The target is a YgiT-type zinc finger protein from Aggregatilinea, possibly just one domain of it. The site lies mostly on helices toward its C-terminus, with a few strand and loop residues alongside.

Target sequence: MATCTVCGGKMKSAREDVVRVIEGQPVRVLDLSVNKCTVCGAITLKRWFSLKEIDAMLQDRLKHTQFDAITWEQLISEYALPAMMIM

The binder was a 122-residue nanobody, numbered here sequentially along its chain.

Starting sequence: QVQLQESGGGSVQPGGSLTLSCAASGYTSSRHPFGWFRQAPGKENEGVAAISSSASYTTYADSVKGRFTISRDNAKDTVYLRMNSLKPEDTAIYYCASVRYDPATGEFVFYWGQGTQVTVSS

This is the structural model for those sequences.
Amino acid sequence: MATCTVCGGKMKSAREDVVRVIEGQPVRVLDLSVNKCTVCGAITLKRWFSLKEIDAMLQDRLKHTQFDAITWEQLISEYALPAMMIM
Amino acid sequence: QVQLQESGGGSVQPGGSLTLSCAASGYTSSRHPFGWFRQAPGKENEGVAAISSSASYTTYADSVKGRFTISRDNAKDTVYLRMNSLKPEDTAIYYCASVRYDPATGEFVFYWGQGTQVTVSS
């Protein structure tokens, strides 16, 4: 059972929209799957990804397709394994 | 019913080359990323190479970088690992893997092949 590293509260799965800036371009990642503290609201990413990996996926995709928003489901469906292997 | 089937394994001398293939069935492979993993005796499973659904983004383990190349042919639902300059430490069972994202749980579901043996020895 996950506990919040900020306040010790219980963590629950949640969906959040997150804005990333990629080479000066704002891009919205919609419905990003996160863990959110039920007490203090702190957000952590799921165990496979940091913002660095998300930015790398967005950067690569923008080289081939123009967009200003993408759902997490679509982005991760395209990139999950190579992004996981950056570790 | 996703199924992954590896082929192309075998024995080769150090410095040799092999190409592994992974045939996918049971879903549209062009929408999913693929990867190669390996497990040597007495060692943990490790990632070797992975490729995005469009093939635009690839990653490699440091130990194989410059020697191995992952590629895909989406028309044939097949992923390849070309292995050059093979070393005895590359000896392992090689597994093809794919993953799909489950939006209901926010978790990943991994699909694995049965594995193909690669042996590099003199």

All structures and binding outcomes below were computed, and none was measured in the lab. Each trial modified the best design so far, called the template.

## Trial 1: S52N

Ser52, in CDR2, rested against the target's Tyr79. In the S52N variant, predicted recognition of the target was about equal to the template's. Asparagine kept the same contact, so either small polar residue seemed to fit. The template stayed unchanged.

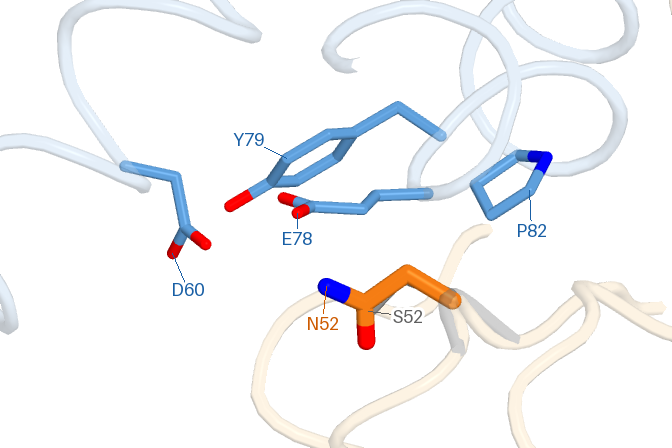
S52N near target Asp60, Glu78, Tyr79 and Pro82, with the old side chain gray, the new one orange and target residues blue. Each close-up shows one of several predicted models, with close polar atoms joined by dashes; the text goes by what most predictions agree on, which may be fewer bonds.

## Trial 2: F34M+S52N+S53T+T59Y

Phe34 grazed target Leu81, Ser52 met Tyr79, Ser53 shared a backbone hydrogen bond with Glu78, and Thr59 hydrogen-bonded to Pro82's backbone. The predicted verdict was an improved binder, which became the template.

The first three positions kept their contacts. Tyr59 gave up the hydrogen bond but lay across target Pro82, Met85 and Ile86, while framework Phe37 also reached Met85. An aromatic ring covering this greasy patch is a plausible explanation, though T59Y was never tested alone.

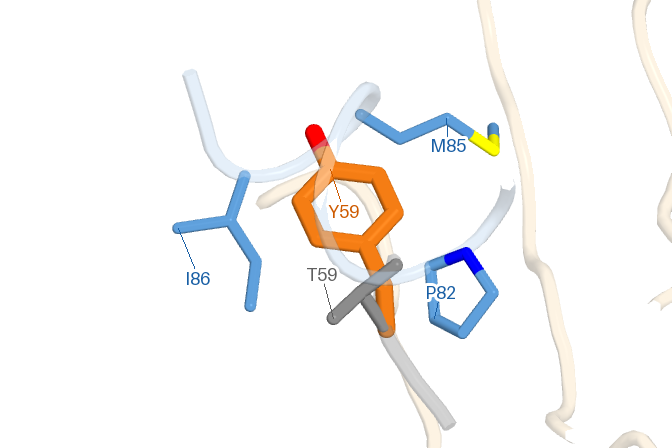
T59Y with target Pro82, Met85 and Ile86.

## Trial 3: N52K+Y59I+V99I+P103N

Asn52 touched target Tyr79, and Tyr59 covered the patch around Met85. In CDR3, Val99 met target Ala80 and Leu81, while Pro103 touched Glu73 and hydrogen-bonded through its backbone to Arg15. Predicted binding dropped sharply with these substitutions.

No reliable complex emerged. Losing the ring at 59 or crowding position 99 could have contributed, but the effects could not be separated.

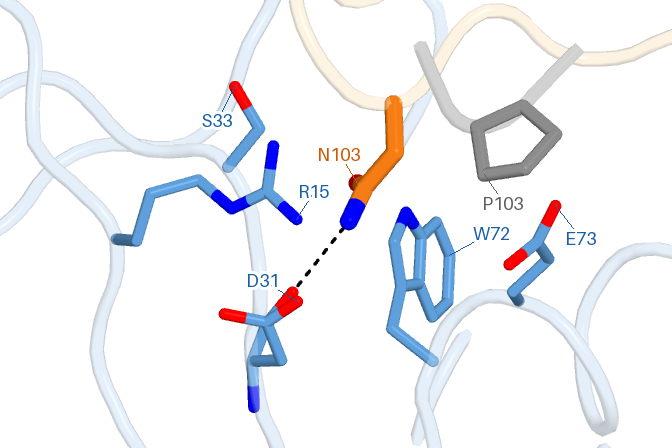
P103N with target Arg15, Asp31, Ser33, Trp72 and Glu73.

## Trial 4: P33D+G35F+S56E+P103L

The binder's Pro33 nestled against target Ser77, Glu78, Tyr79 and Leu81, and Gly35 brushed Leu81. Ser56 hydrogen-bonded to target Asp60, and Pro103 sat by Arg15 and Glu73. Carrying all four substitutions, the nanobody was predicted to be a far weaker binder.

Its placement became uncertain. The new acids would have faced target Glu78 and Asp60, so charge repulsion is one suspect, and the bulk of Phe35 is another.

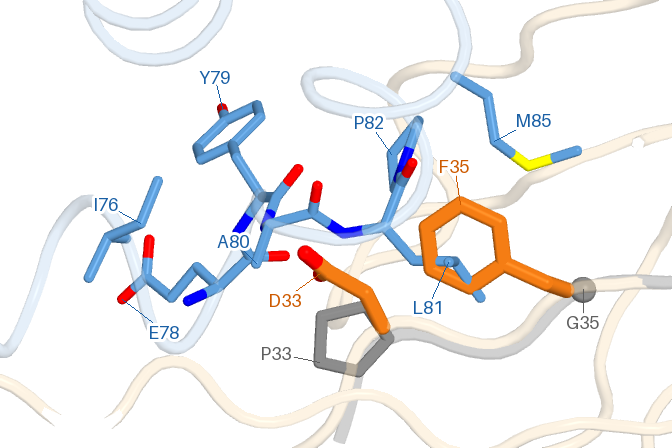
P33D+G35F laid onto the template's pose, with target Ile76, Glu78, Tyr79, Ala80, Leu81, Pro82 and Met85.

## Trial 5: G35D+V99A+P103V+F108W

Gly35 and Val99 bordered target Leu81, and Pro103 touched Glu73. Phe108 lay among target Trp48, Phe49, Ile76, Ala80 and Met84. For predicted binding, the combination was very harmful.

The model found no convincing arrangement. A charge beside target Leu81, a gap at 99 or an oversized ring at 108 might each disturb the hydrophobic packing.

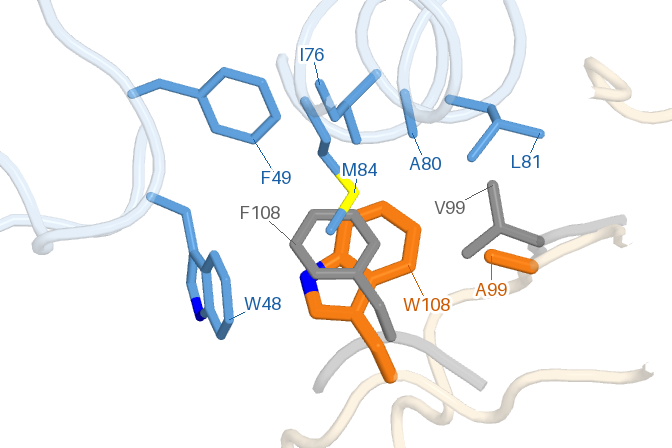
F108W and V99A laid onto the template's pose, with target Trp48, Phe49, Ile76, Ala80, Leu81 and Met84.

## Trial 6: Y57R

Tyr57, in CDR2, lay against target Asp60, Tyr79, Pro82 and Ile86. Y57R greatly weakened predicted binding and left no dependable pose.

Arginine might look like a natural partner for the target's Asp60, but the rest of this surface is largely nonpolar. A flexible, charged side chain probably could not replace the flat ring.

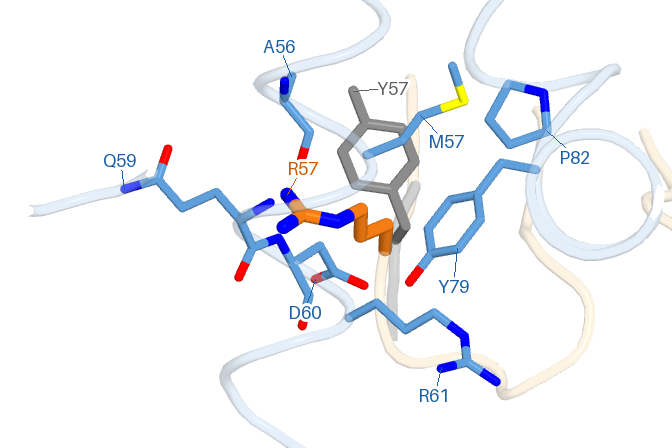
Y57R laid onto the template's pose, with target Ala56, Met57, Gln59, Asp60, Arg61, Tyr79 and Pro82.

## Trial 7: P103S+E107S

Pro103 contacted target Arg15 and Glu73, whereas Glu107 had no consistent partner. In the P103S+E107S variant, predicted recognition improved, making it the new template.

Ser103 preserved proline's contacts, including the backbone hydrogen bond, and Ser107 remained unengaged. The contacts did not explain the gain. Freeing the loop from proline or removing a charge may have helped.

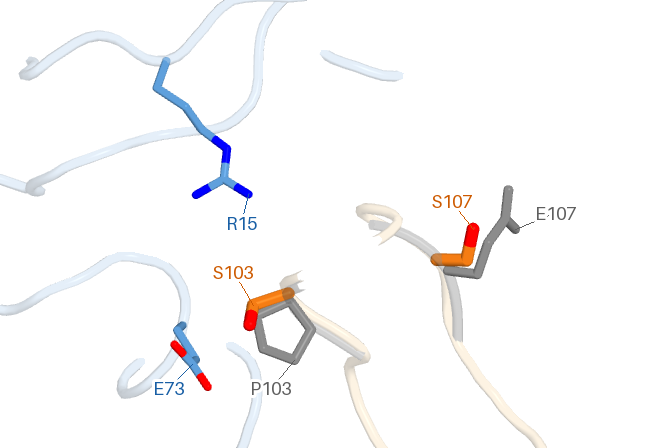
P103S+E107S with target Arg15 and Glu73.

## Trial 8: A50I

Ala50, at the base of CDR2, sat against target Leu81, Pro82 and Met85. The computed verdict on A50I was a badly impaired binder with no trustworthy pose. Isoleucine matched the hydrophobic surroundings but was probably too large for the space.

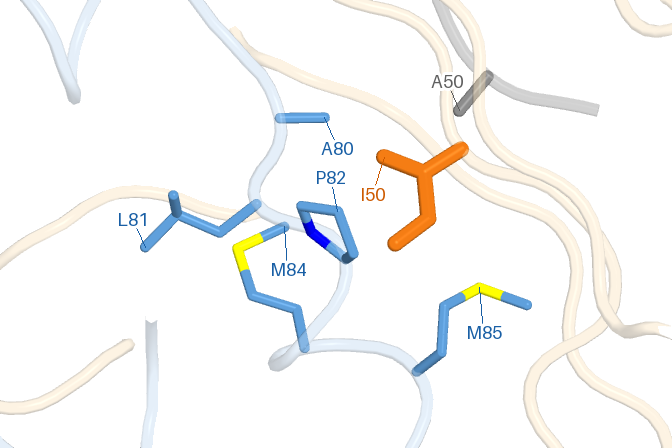
A50I with target Ala80, Leu81, Pro82, Met84 and Met85.

## Trial 9: N52I+S56R+Y59A+F108R

Asn52 met target Tyr79, Ser56 bonded to Asp60, and Tyr59 and Phe108 each covered a hydrophobic patch. With these substitutions, predicted binding fell steeply.

The complex could not be modelled with confidence. Removing both aromatic rings was a likely cause, although no single substitution could be blamed.

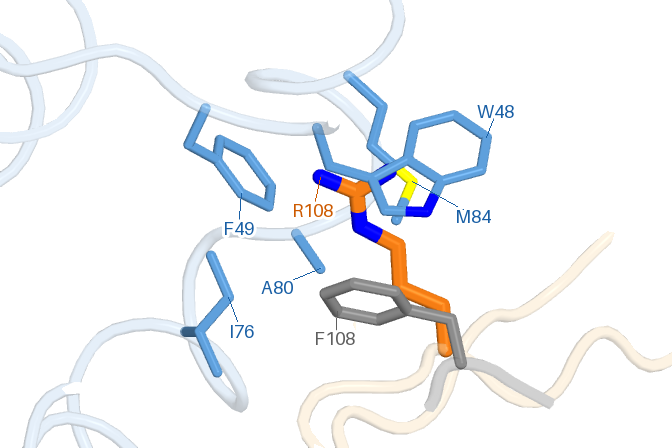
F108R laid onto the template's pose, with target Trp48, Phe49, Ile76, Ala80 and Met84.

## Trial 10: Y59L+F108L

Tyr59 spanned target Pro82, Met85 and Ile86, while Phe108 reached from Trp48 and Phe49 to Met84. Carrying Y59L+F108L, the nanobody was predicted to bind more weakly than the template.

Leu59 touched only target Leu81, and Leu108 only Trp48. Framework Phe37 also lost hold of target Leu81 and Met85. Being hydrophobic was apparently not enough, and at least one of these positions seemed to need a ring's breadth.

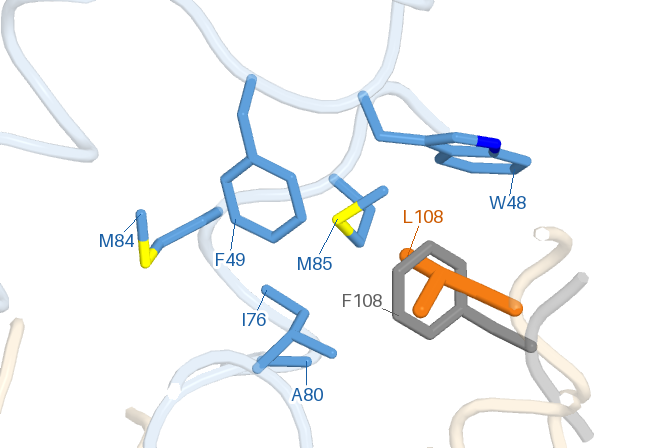
F108L with target Trp48, Phe49, Ile76, Ala80, Met84 and Met85.

## Trial 11: G106D

Gly106, in CDR3, made no lasting contact with the target. For predicted binding, G106D was beneficial, and it joined the template.

Asp106 hydrogen-bonded to the target's Ser33, and the binder's Tyr101 gained a hydrogen bond to target Arg15. The carboxylate probably anchored the loop at this polar edge, where the nearby arginine would also suit a negative charge.

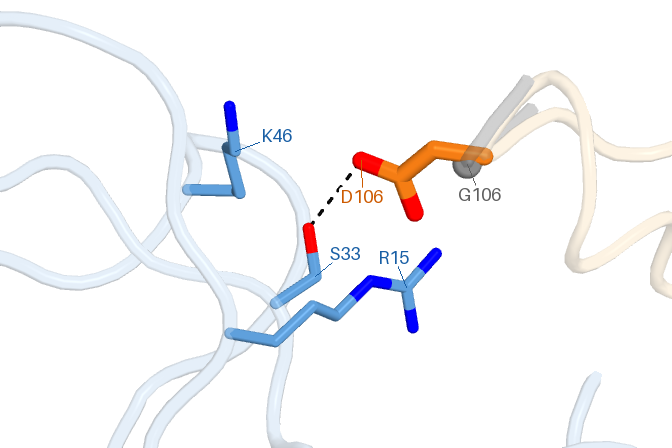
G106D with target Arg15, Ser33 and Lys46.

## Trial 12: P33E

The binder's Pro33, in CDR1, now touched target Ser77, Glu78, Ala80 and Leu81. P33E severely weakened predicted binding, and no credible pose remained.

This echoed the variant containing P33D, but here the acid acted alone. Burying a charge near target Leu81 and Glu78 was probably costly, and losing proline's rigidity may have added to that.

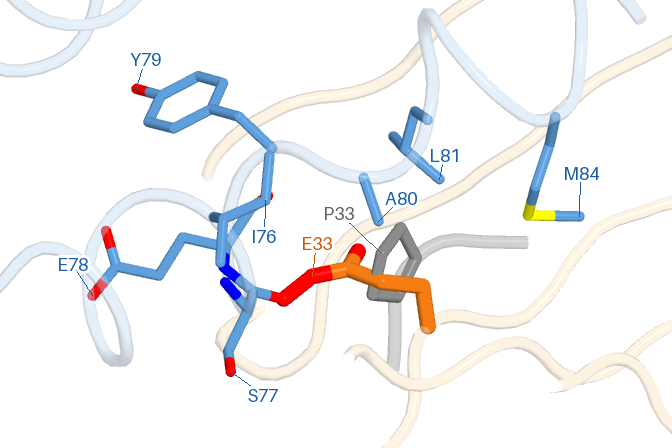
P33E with target Ile76, Ser77, Glu78, Tyr79, Ala80, Leu81 and Met84.

## Trial 13: R31S

Arg31, also in CDR1, had no regular partner on the target. In the R31S variant, predicted recognition was essentially unchanged. Serine found no partner either, suggesting that this position lay outside the interface. The template kept arginine.

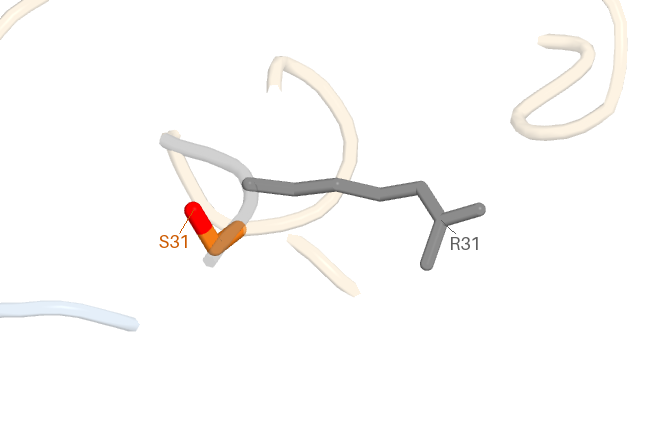
R31S, with no target residue close enough to draw.

## Trial 14: A50I+V109T

Ala50 contacted target Leu81, Pro82 and Met85, while Val109 made no sustained contact. The predicted verdict was an impaired binder.

Thr109 stayed out of contact, and Ile50 met target Ala80, Met84 and Met85. The binder's Pro33 and Phe37 lost target Leu81, and Tyr57 lost Pro82. A new backbone hydrogen bond from binder Gly47 to target Met85 evidently did not compensate for the shifted packing.

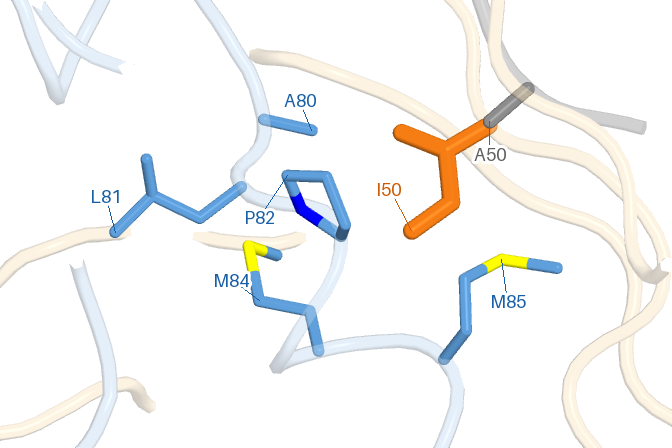
A50I with target Ala80, Leu81, Pro82, Met84 and Met85.

## Trial 15: A50I

Ala50, still against target Leu81, Pro82 and Met85, was now replaced alone in the template carrying Asp106. Predicted binding dropped, though less steeply than in trial 8.

Ile50 made the same contacts as in trial 14, and the same neighbors lost their grip on target Leu81 and Pro82. V109T was therefore not needed for the shift, which supports the idea that isoleucine pushed the helix out of place.

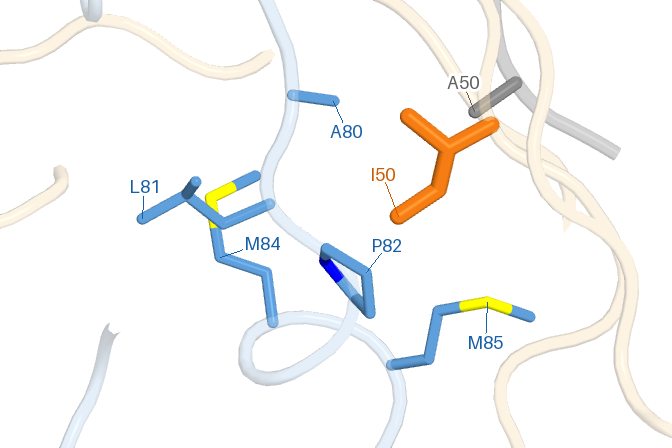
A50I alone, with target Ala80, Leu81, Pro82, Met84 and Met85.

## Trial 16: R100K

Arg100, in CDR3, did not consistently touch the target. Carrying R100K, the nanobody was predicted to bind about as well as the template. Lysine preserved the charge and likewise made no steady contact. The substitution was not kept.

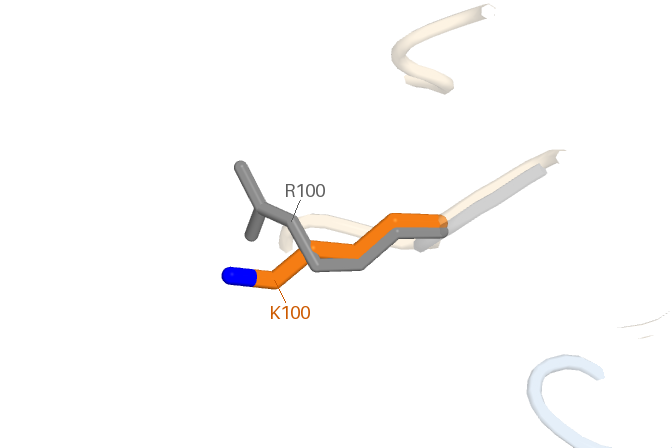
R100K, with no target residue near enough to show.

## What this target wants

The best design came from trial 11 and carried F34M+S52N+S53T+T59Y+P103S+G106D+E107S. It was predicted to bind far better than the starting nanobody, with moderate confidence in the modelled interface.

Final sequence: QVQLQESGGGSVQPGGSLTLSCAASGYTSSRHPMGWFRQAPGKENEGVAAINTSASYTYYADSVKGRFTISRDNAKDTVYLRMNSLKPEDTAIYYCASVRYDSATDSFVFYWGQGTQVTVSS

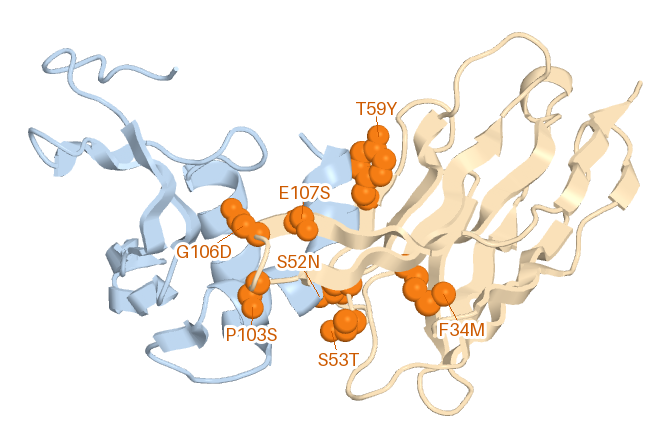
The final complex, with the target pale blue, the binder pale orange and side chains that differ from the start as orange spheres.

The predictions favor a close hydrophobic fit around the target's Leu81, supplied by binder Pro33, Phe37, Ala50, Val99 and Phe110, with position 50 kept small. They favor aromatic rings on the flanks: Tyr57 and Tyr59 over target Pro82 and Ile86, and Phe108 against Phe49, Ile76 and Met84. The evidence is clearest for Tyr57, since the other two were only changed in combinations.

At the rim, the preferred design used hydrogen bonds, from binder Ser56 to target Asp60, Thr53's backbone to Glu78, Tyr101 and Ser103 to Arg15, Ser103 to Glu73, and Asp106 to Ser33. Binder positions 31, 52 and 100 tolerated the swaps tried alone, with no predicted gain.

The predictions argue against an acid at 33, added bulk at 50, arginine at 57, and replacing both rings at 59 and 108. Negative charge was favored at 106, where it had a polar partner at the edge of the site.